# An antibody Fv against the Thermoactinomyces E9imm peptide

The starting Fv sat against a largely helical face of the E9imm peptide, held mostly by its heavy chain.

Target: MDKFIKSKEELIVTVRKLINVEFSEEEETEILSLLEKSVPDFKELMRLIYWSDNKLTPEEIVEKVLRYQPIIIPPPSDD

Starting design: VH: QVQLVQSGAEVKKPGASVKVSCKASGYISLLSLFQWVRQAPGQGLEWMGEILLVTGLAEYTENFKDRVTMTRDTSTSTVYMELSSLRSEDTAVYYCARSRRTEDGISLTDVWGQGTLVTVSS VL: DIQMTQSPSSLSASVGDRVTITCGASENIDNYLNWYQQKPGKAPKLLIYGADKLQDGVPSRFSGSGSGTDFTLTISSLQPEDFATYYCQNLRTPPYTFGQGTKVEIK

Predicted complex (target, then binder):
């Protein structure tokens, strides 16, 4: 079904890789779709990455995005 | 190879609006930013704003904030710039340019459209 | 808004001359600065990005230097095809303002 980024730490790593241009063109579409499904405000995430006046760290970006709303990333399924 | 093809020249009356399109040919990353830059006859380059393809979020120069709207269609890799309430001083060539971010965080503005002349007759 | 001031506004030079164009930013922009060449009737062309990095396909006679507020574009030996107008652009924060341009003409 749909994949999600399951932890704050994994989200930070993914954002760091995006900022550092570590994804190939083939990977970009899937990674962007994954981020969109995994954060409460994807547009705000992308705005912070591209247009922040201060060069924010990946940790700061993720914390700002998650601070506005509860984490919407679904918990892992237990049986 | 990405090429940007803009819509054709337009002649408008003061008070009208114009919408210029900019279509990317070939593969283009959803992480692409498109800048809009205009150049009045005999003048320098003026940055109007830019739009991020994946989100449609845009940033505008203050001078244009009330008159410009940038939009995009990801399915056709096309961006649009609409300028309303046209004045004679809006006569210019309007360029779109694709930029993407390098690993150092620098915008690499590597592809430019051919330009679209908009003439506003007073 | 960050203001970008180029100097000189125009210059005349002979083929083979060393040409230097400067760009001053009204506040620190680190190395977030690009240089462009524009010939009459054509779109701008990227020459230098990040203050000092040469774009692919651009001849090595072009070089850029500087950081912070003071930047320089140098053409080590001017060629006939280099007669054009040159622009710097701030890319630190929006609006991504351009300098007013420097026109390089043949003497």
């Amino acid at each position: 079904m749909d994949k999600f980024i399951k932890s704050k730490e994994e989200l930070i790593v993914t954002v760091r890789k995006l900022i550092n241009v570590e994804f190939s063109e083939e990977e970009e579409t899937e990674i962007l779709s994954l981020l969109e499904k995994s954060v409460p405000d994807f547009k705000e995430l992308m705005r912070l990455i591209y247009w922040s006046d201060n060069k924010l760290t990946p940790e700061e970006i993720v914390e700002k995005v998650l601070r506005y709303q509860p984490i919407i990333i679904p918990p892992p399924s237990d049986d | 190879q990405v090429q940007l093809v803009q819509s054709g020249a337009e002649v408008k009356k003061p008070g009208a609006s114009v919408k210029v399109s900019c279509k990317a040919s070939g593969y283009i990353s959803l992480l692409s930013l498109f800048q809009w830059v205009r150049q009045a006859p005999g003048q320098g380059l003026e940055w109007m704003g830019e739009i991020l393809l994946v989100t449609g979020l845009a940033e505008y120069t203050e001078n244009f904030k009330d008159r410009v709207t940038m939009t995009r269609d990801t399915s056709t890799s096309t961006v649009y710039m609409e300028l309303s309430s046209l004045r004679s001083e809006d006569t210019a060539v309007y360029y779109c340019a694709r930029s993407r971010r390098t690993e150092d965080g620098i915008s690499l503005t590597d592809v430019w459209g051919q330009g679209t002349l908009v003439t506003v007759s007073s | 808004d960050i203001q970008m001031t180029q100097s000189p506004s125009s210059l005349s030079a002979s083929v083979g001359d060393r040409v230097t164009i400067t760009c001053g930013a009204s506040e620190n922009i680190d190395n977030y600065l690009n240089w462009y060449q524009q010939k009459p009737g054509k779109a701008p062309k990227l020459l230098i990005y990040g203050a000092d990095k040469l774009q692919d396909g651009v001849p090595s006679r072009f070089s850029g230097s500087g950081s912070g507020t003071d930047f320089t574009l140098t053409i080590s030996s001017l060629q006939p095809e280099d007669f054009a107008t040159y622009y710097c652009q701030n890319l630190r924060t929006p609006p991504y303002t351009f300098g007013q341009g420097t026109k390089v003409e043949i003497k």

All structures and outcomes here came from prediction, not bench measurement. Binder residues carry H: (heavy) or L: (light), target residues have no prefix, and numbering is sequential along each chain.

CDR-H1 covered L18, E28 and L32, while CDR-H2 lay across M46, Y50 and W51. CDR-H3 reached N20, and the light chain met W51, D53 and K55. Each trial modified the baseline, the best design so far.

## The hydrophobic face

Trial 1 paired H:L52V with H:R101Y. The leucine had rested on M46, Y50 and W51; the arginine had grazed V21, I49 and Y50. With both swaps in, predicted affinity was far lower. No reliable pose emerged, leaving the cause open.

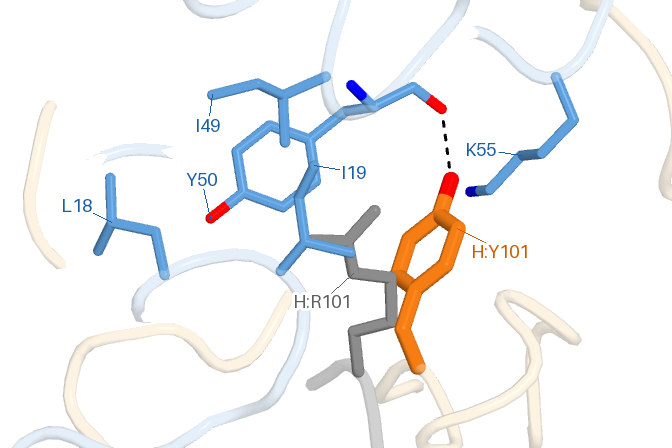
H:R101Y, old side chain gray and new orange, with target I19, I49, Y50 and K55 in blue. These views use one predicted model apiece and draw its polar contacts as dashes; the text follows the consensus of the predictions, so the two can differ.

Trial 2 made H:L31K and H:T102S. The leucine had nestled among L18, E28 and L32; the threonine had brushed I19 and V21. The variant was predicted to perform far worse than the baseline. Its placement was uncertain, but burying lysine's charge among leucines would plausibly be costly.

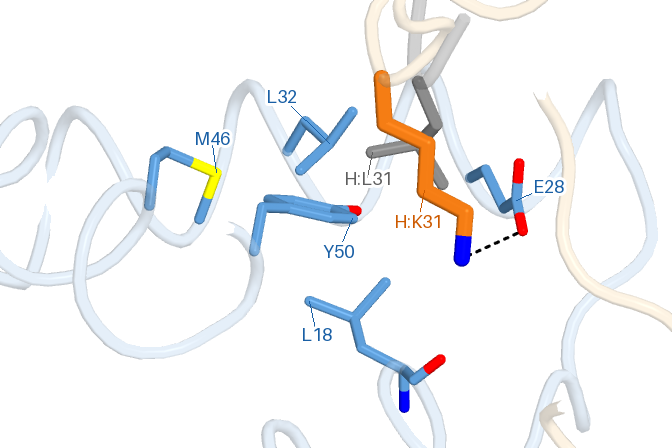
H:L31K near L18, E28 and L32.

Trial 3 combined H:L30R, H:L52V, L:P94I and L:Y96L. H:L30 had touched L32, and the others W51, the tyrosine only faintly. The computed call: binding was down. H:R30 kept L32 and hydrogen-bonded to E28 through its own backbone, but H:V52 lost M46 and Y50, and both light-chain contacts faded. Thinner packing around the target's aromatic rings was a likely cost.

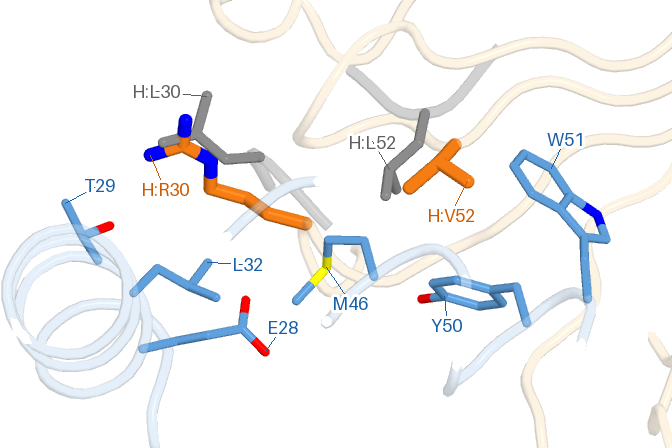
H:L52V and H:L30R with E28, L32, M46, Y50 and W51.

## Around K43 and N20

Trial 4 introduced H:L57Q and H:E103Y. The leucine had lain against K43, R47 and W51, the glutamate against N20. Relative to the baseline, this made a better predicted binder, and both swaps were kept. H:Q57 gave up R47 but added a hydrogen bond to the K43 backbone; H:Y103 stayed on N20. An amide may have suited this partly polar site, though neither swap was tested alone.

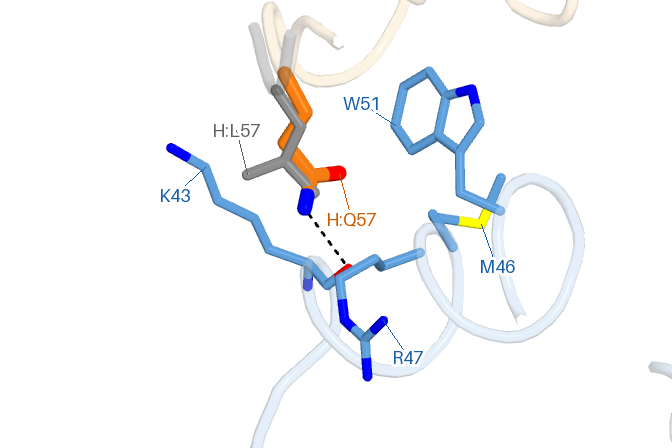
H:L57Q beside K43, R47 and W51.

Trial 5 revisited those K43 and N20 contacts with H:Q57L and H:Y103D. Once they were in, modelled affinity fell sharply. The K43 bond vanished, H:D103 only skimmed N20, and H:T55 left F42 and K43. A new H:E59 salt bridge to R47 apparently could not compensate.

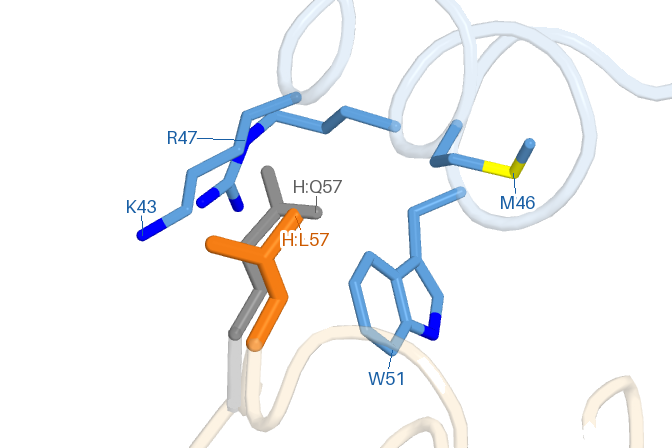
H:Q57L beside K43, R47 and W51.

## The L32 patch and CDR-H3

Trial 6 tried H:L30V and L:Y32R, replacing residues that had leaned on L32 and K55, respectively. The variant performed worse than the baseline in prediction. Valine scarcely reached L32, arginine found no stable partner, and H:T55 slipped off F42 and K43. Shorter reach and repulsion from K55 were both plausible causes.

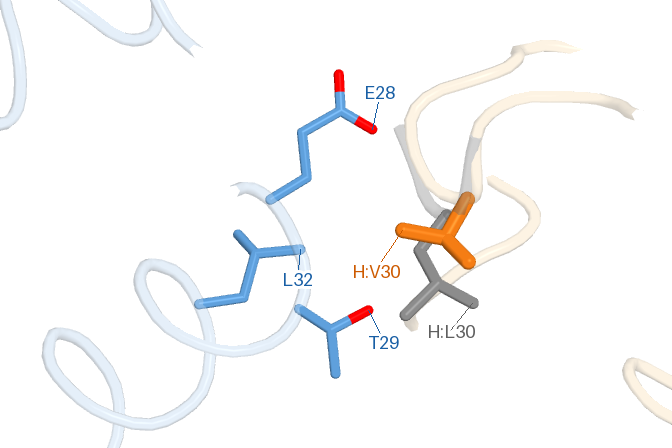
H:L30V near E28, T29 and L32.

Trial 7 made H:L31V and H:R101T. The leucine had contacted L18, E28 and L32; the arginine had lain on Y50 near K55. The predicted call: binding was far down. H:V31 touched L32 and Y50 but missed L18, while H:T101 merely grazed I19 and Y50. Both replacements may have been too short.

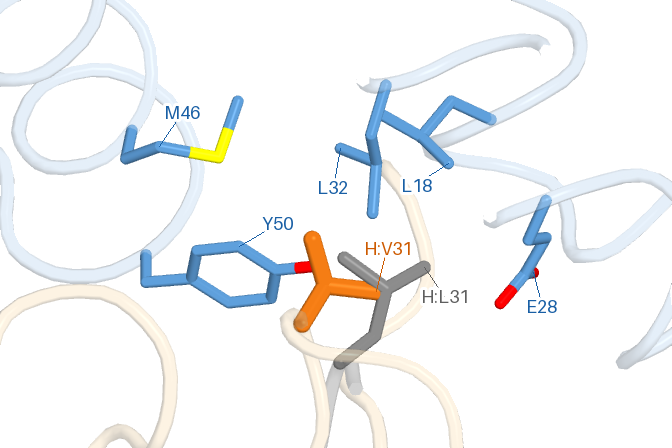
H:L31V with L18, L32 and Y50.

Trial 8 paired H:T102V with H:Y103S. The threonine had skimmed I19 and V21, and the tyrosine had rested on N20. The swaps gave a better predicted binder, which became the baseline. Valine kept the same faint contacts and serine only brushed N20 and V21, so the contacts did not explain the gain.

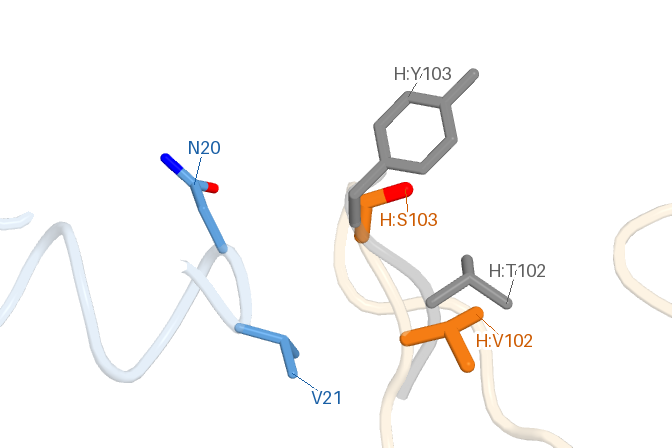
H:Y103S and H:T102V near N20 and V21.

## Y50, W51 and their surroundings

Trial 9 combined H:Q57L, H:R101L, H:G105R and L:Y32D. H:Q57 and H:R101 had bonded to the K43 and Y50 backbones, respectively; H:G105 had lacked a steady partner, and L:Y32 had touched K55. With all four in, expected affinity was about unchanged, and the baseline stood. Both bonds disappeared, but L:D32 formed a salt bridge with K55, and H:R105 reached I19, K55 and the L56 backbone. Gains and losses may have cancelled.

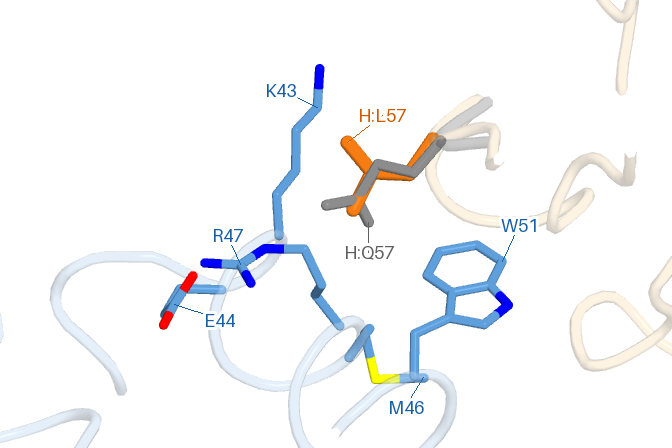
H:Q57L among K43, E44, R47 and W51.

Trial 10 made H:L52F and H:A58L. The leucine had spanned M46, Y50 and W51; the alanine had just reached W51. The variant was predicted to fare far worse than the baseline. H:F52 retained only W51, H:L58 held nothing steadily, and H:L31 lost L18 and F23. The rigid ring probably fitted poorly, disturbing nearby packing.

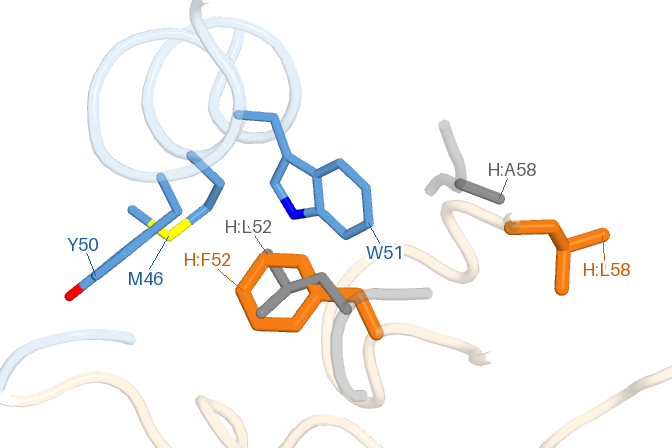
H:L52F and H:A58L with M46, Y50 and W51.

Trial 11 combined H:Y27R, H:L33I, H:E50D and H:S103N. In order, the old residues had touched E25, covered Y50 and W51, hydrogen-bonded to W51, and grazed N20 and V21. The modelled call: binding was down. H:R27 lost E25 and H:I33 lost W51, while H:D50 kept its bond and H:N103 remained peripheral. The lost packing seemed the likeliest cause.

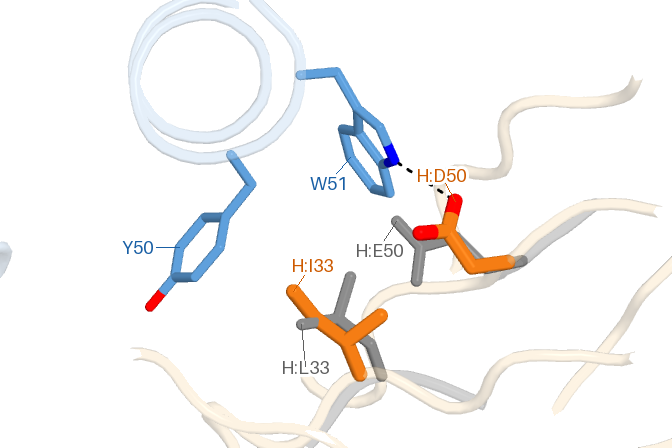
H:L33I and H:E50D beside Y50 and W51.

Trial 12 tried H:L31W and H:S103L. The leucine had sat among L18, F23, E28 and L32, the serine loosely by N20 and V21. Relative to the baseline, this made a poorer predicted binder. H:W31 gained I31 and M46 but lost F23, and H:L103 settled on N20. Tryptophan may have been too bulky despite its wider reach.

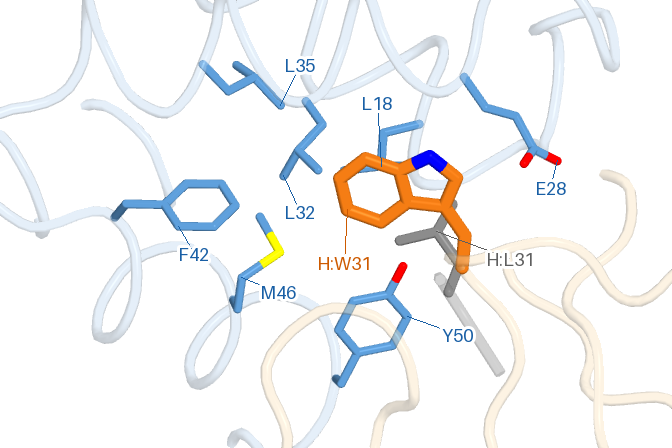
H:L31W among L18, E28, L32 and M46.

Trial 13 introduced H:R101L, H:D104G, L:R92W and L:Y96R. H:R101 had bonded to the Y50 backbone near positively charged K55, and H:D104 had lacked a steady partner. The L:R92 backbone had bonded to K55, and L:Y96 had brushed Y50 and W51. With these swaps in, predicted affinity was higher, and all four were carried forward.

H:L101 kept the Y50 packing while L:R96 took over the backbone bond, though it too lay near K55. The H:G104 backbone bonded to N20, perhaps helped by glycine's flexibility, and L:W92 added packing against K55. Any of these could have contributed.

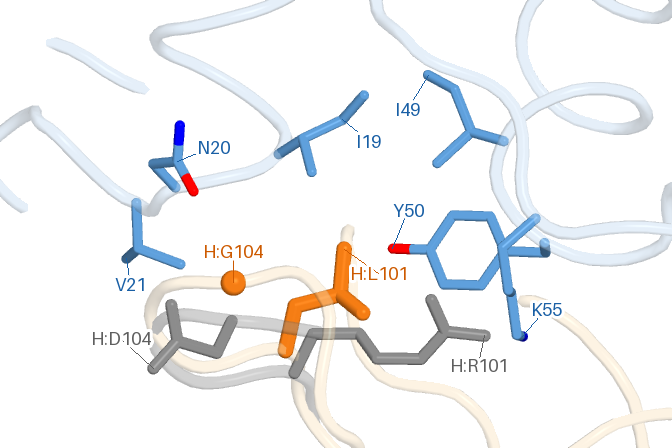
H:R101L and H:D104G with N20, Y50 and K55.

Trial 14 paired H:Y27K with H:L52W. The tyrosine had touched E25 and bonded to E28; the leucine had bridged M46, Y50 and W51. In prediction, the variant performed far worse than the baseline. H:K27 formed a salt bridge with E26 instead, and both H:W52 and H:L33 lost W51. Extra bulk again appeared to disrupt the central packing.

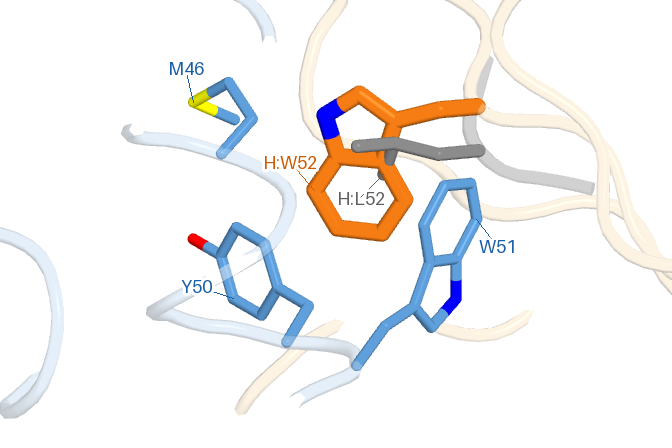
H:L52W with M46, Y50 and W51.

Trial 15 combined H:E50V, H:A58R, H:S103I and L:T93R. The glutamate had bonded to W51 and the threonine had rested on D53; the alanine and serine had skimmed W51 and N20. The computed call: binding was down. H:V50 still touched W51 but could not accept its ring hydrogen bond, the other replacements made little contact, and L:R96 lost its Y50 bond. Those missing bonds probably mattered.

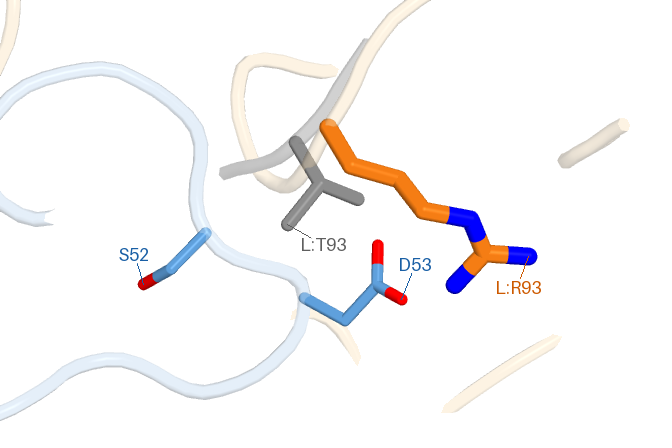
L:T93R near S52 and D53.

## CDR-H1 and its neighbours

Trial 16 made H:L30F, H:L33P, H:L101G and L:L91Q. H:L30 had held E28 and L32, H:L33 both Y50 and W51, and H:L101 Y50; L:L91 had grazed K55. The result was a far poorer predicted binder than the baseline. The pose shifted, H:F30 and H:G101 kept only faint contacts, H:P33 lost W51, and L:Q91 had no steady partner. Removing several leucines together likely undermined the fit.

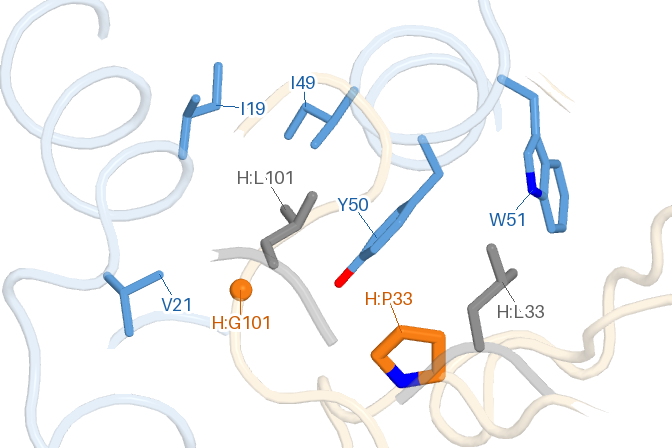
H:L101G and H:L33P with V21, Y50 and W51.

Trial 17 combined H:Y27W, H:L31Y, H:Q57E and L:P94L. H:Y27 had bonded to E28 and H:Q57 to K43; H:L31 had contacted L18, F23 and L32, and L:P94 W51. Once these were in, expected affinity was lower. Both bonds disappeared, and H:Y31 and H:L30 lost L32, while L:L94 kept W51. An H:E57 salt bridge to R47 and an H:Y31 bond to the L18 backbone apparently fell short of compensating.

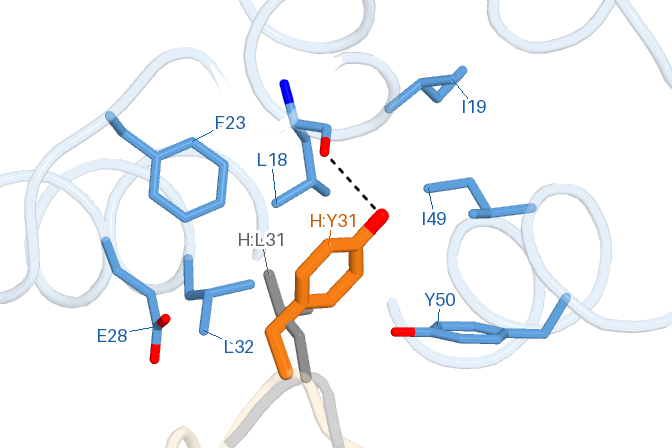
H:L31Y among L18, F23, L32 and Y50.

## The whole interface

The best design came from trial 13 and was predicted to bind far better than the start. It carried H:L57Q, H:R101L, H:T102V, H:E103S, H:D104G, L:R92W and L:Y96R.

Final design: VH: QVQLVQSGAEVKKPGASVKVSCKASGYISLLSLFQWVRQAPGQGLEWMGEILLVTGQAEYTENFKDRVTMTRDTSTSTVYMELSSLRSEDTAVYYCARSRLVSGGISLTDVWGQGTLVTVSS VL: DIQMTQSPSSLSASVGDRVTITCGASENIDNYLNWYQQKPGKAPKLLIYGADKLQDGVPSRFSGSGSGTDFTLTISSLQPEDFATYYCQNLWTPPRTFGQGTKVEIK

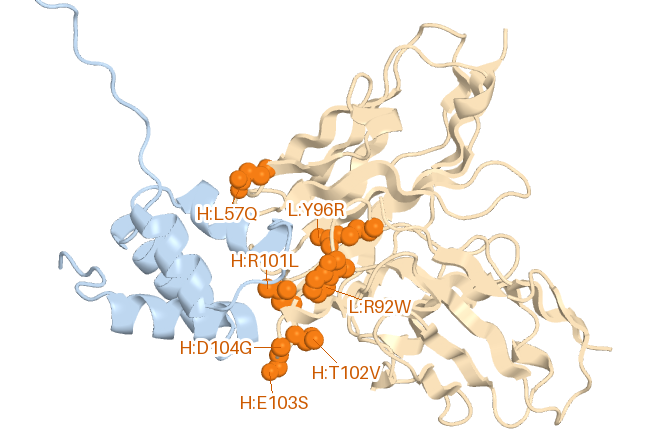
The final complex, target pale blue and binder pale orange, with side chains changed from the start as orange spheres.

The predictions favored a leucine core: H:L30 and H:L31 on the L18, F23 and L32 patch, and H:L33, H:L52 and H:L101 around M46, Y50 and W51. Around it they favored hydrogen-bonding partners: H:Y27 for E28, H:E50 for W51, H:Q57 and L:R96 for the K43 and Y50 backbones, and the H:G104 backbone for N20. Aromatic L:Y32 and L:W92 covered K55.

Because swaps came in groups, single-position lessons remained inferences. Still, the predictions argued against shrinking or enlarging H:L31 or H:L52, putting charge at H:L31, and trading core packing for peripheral salt bridges.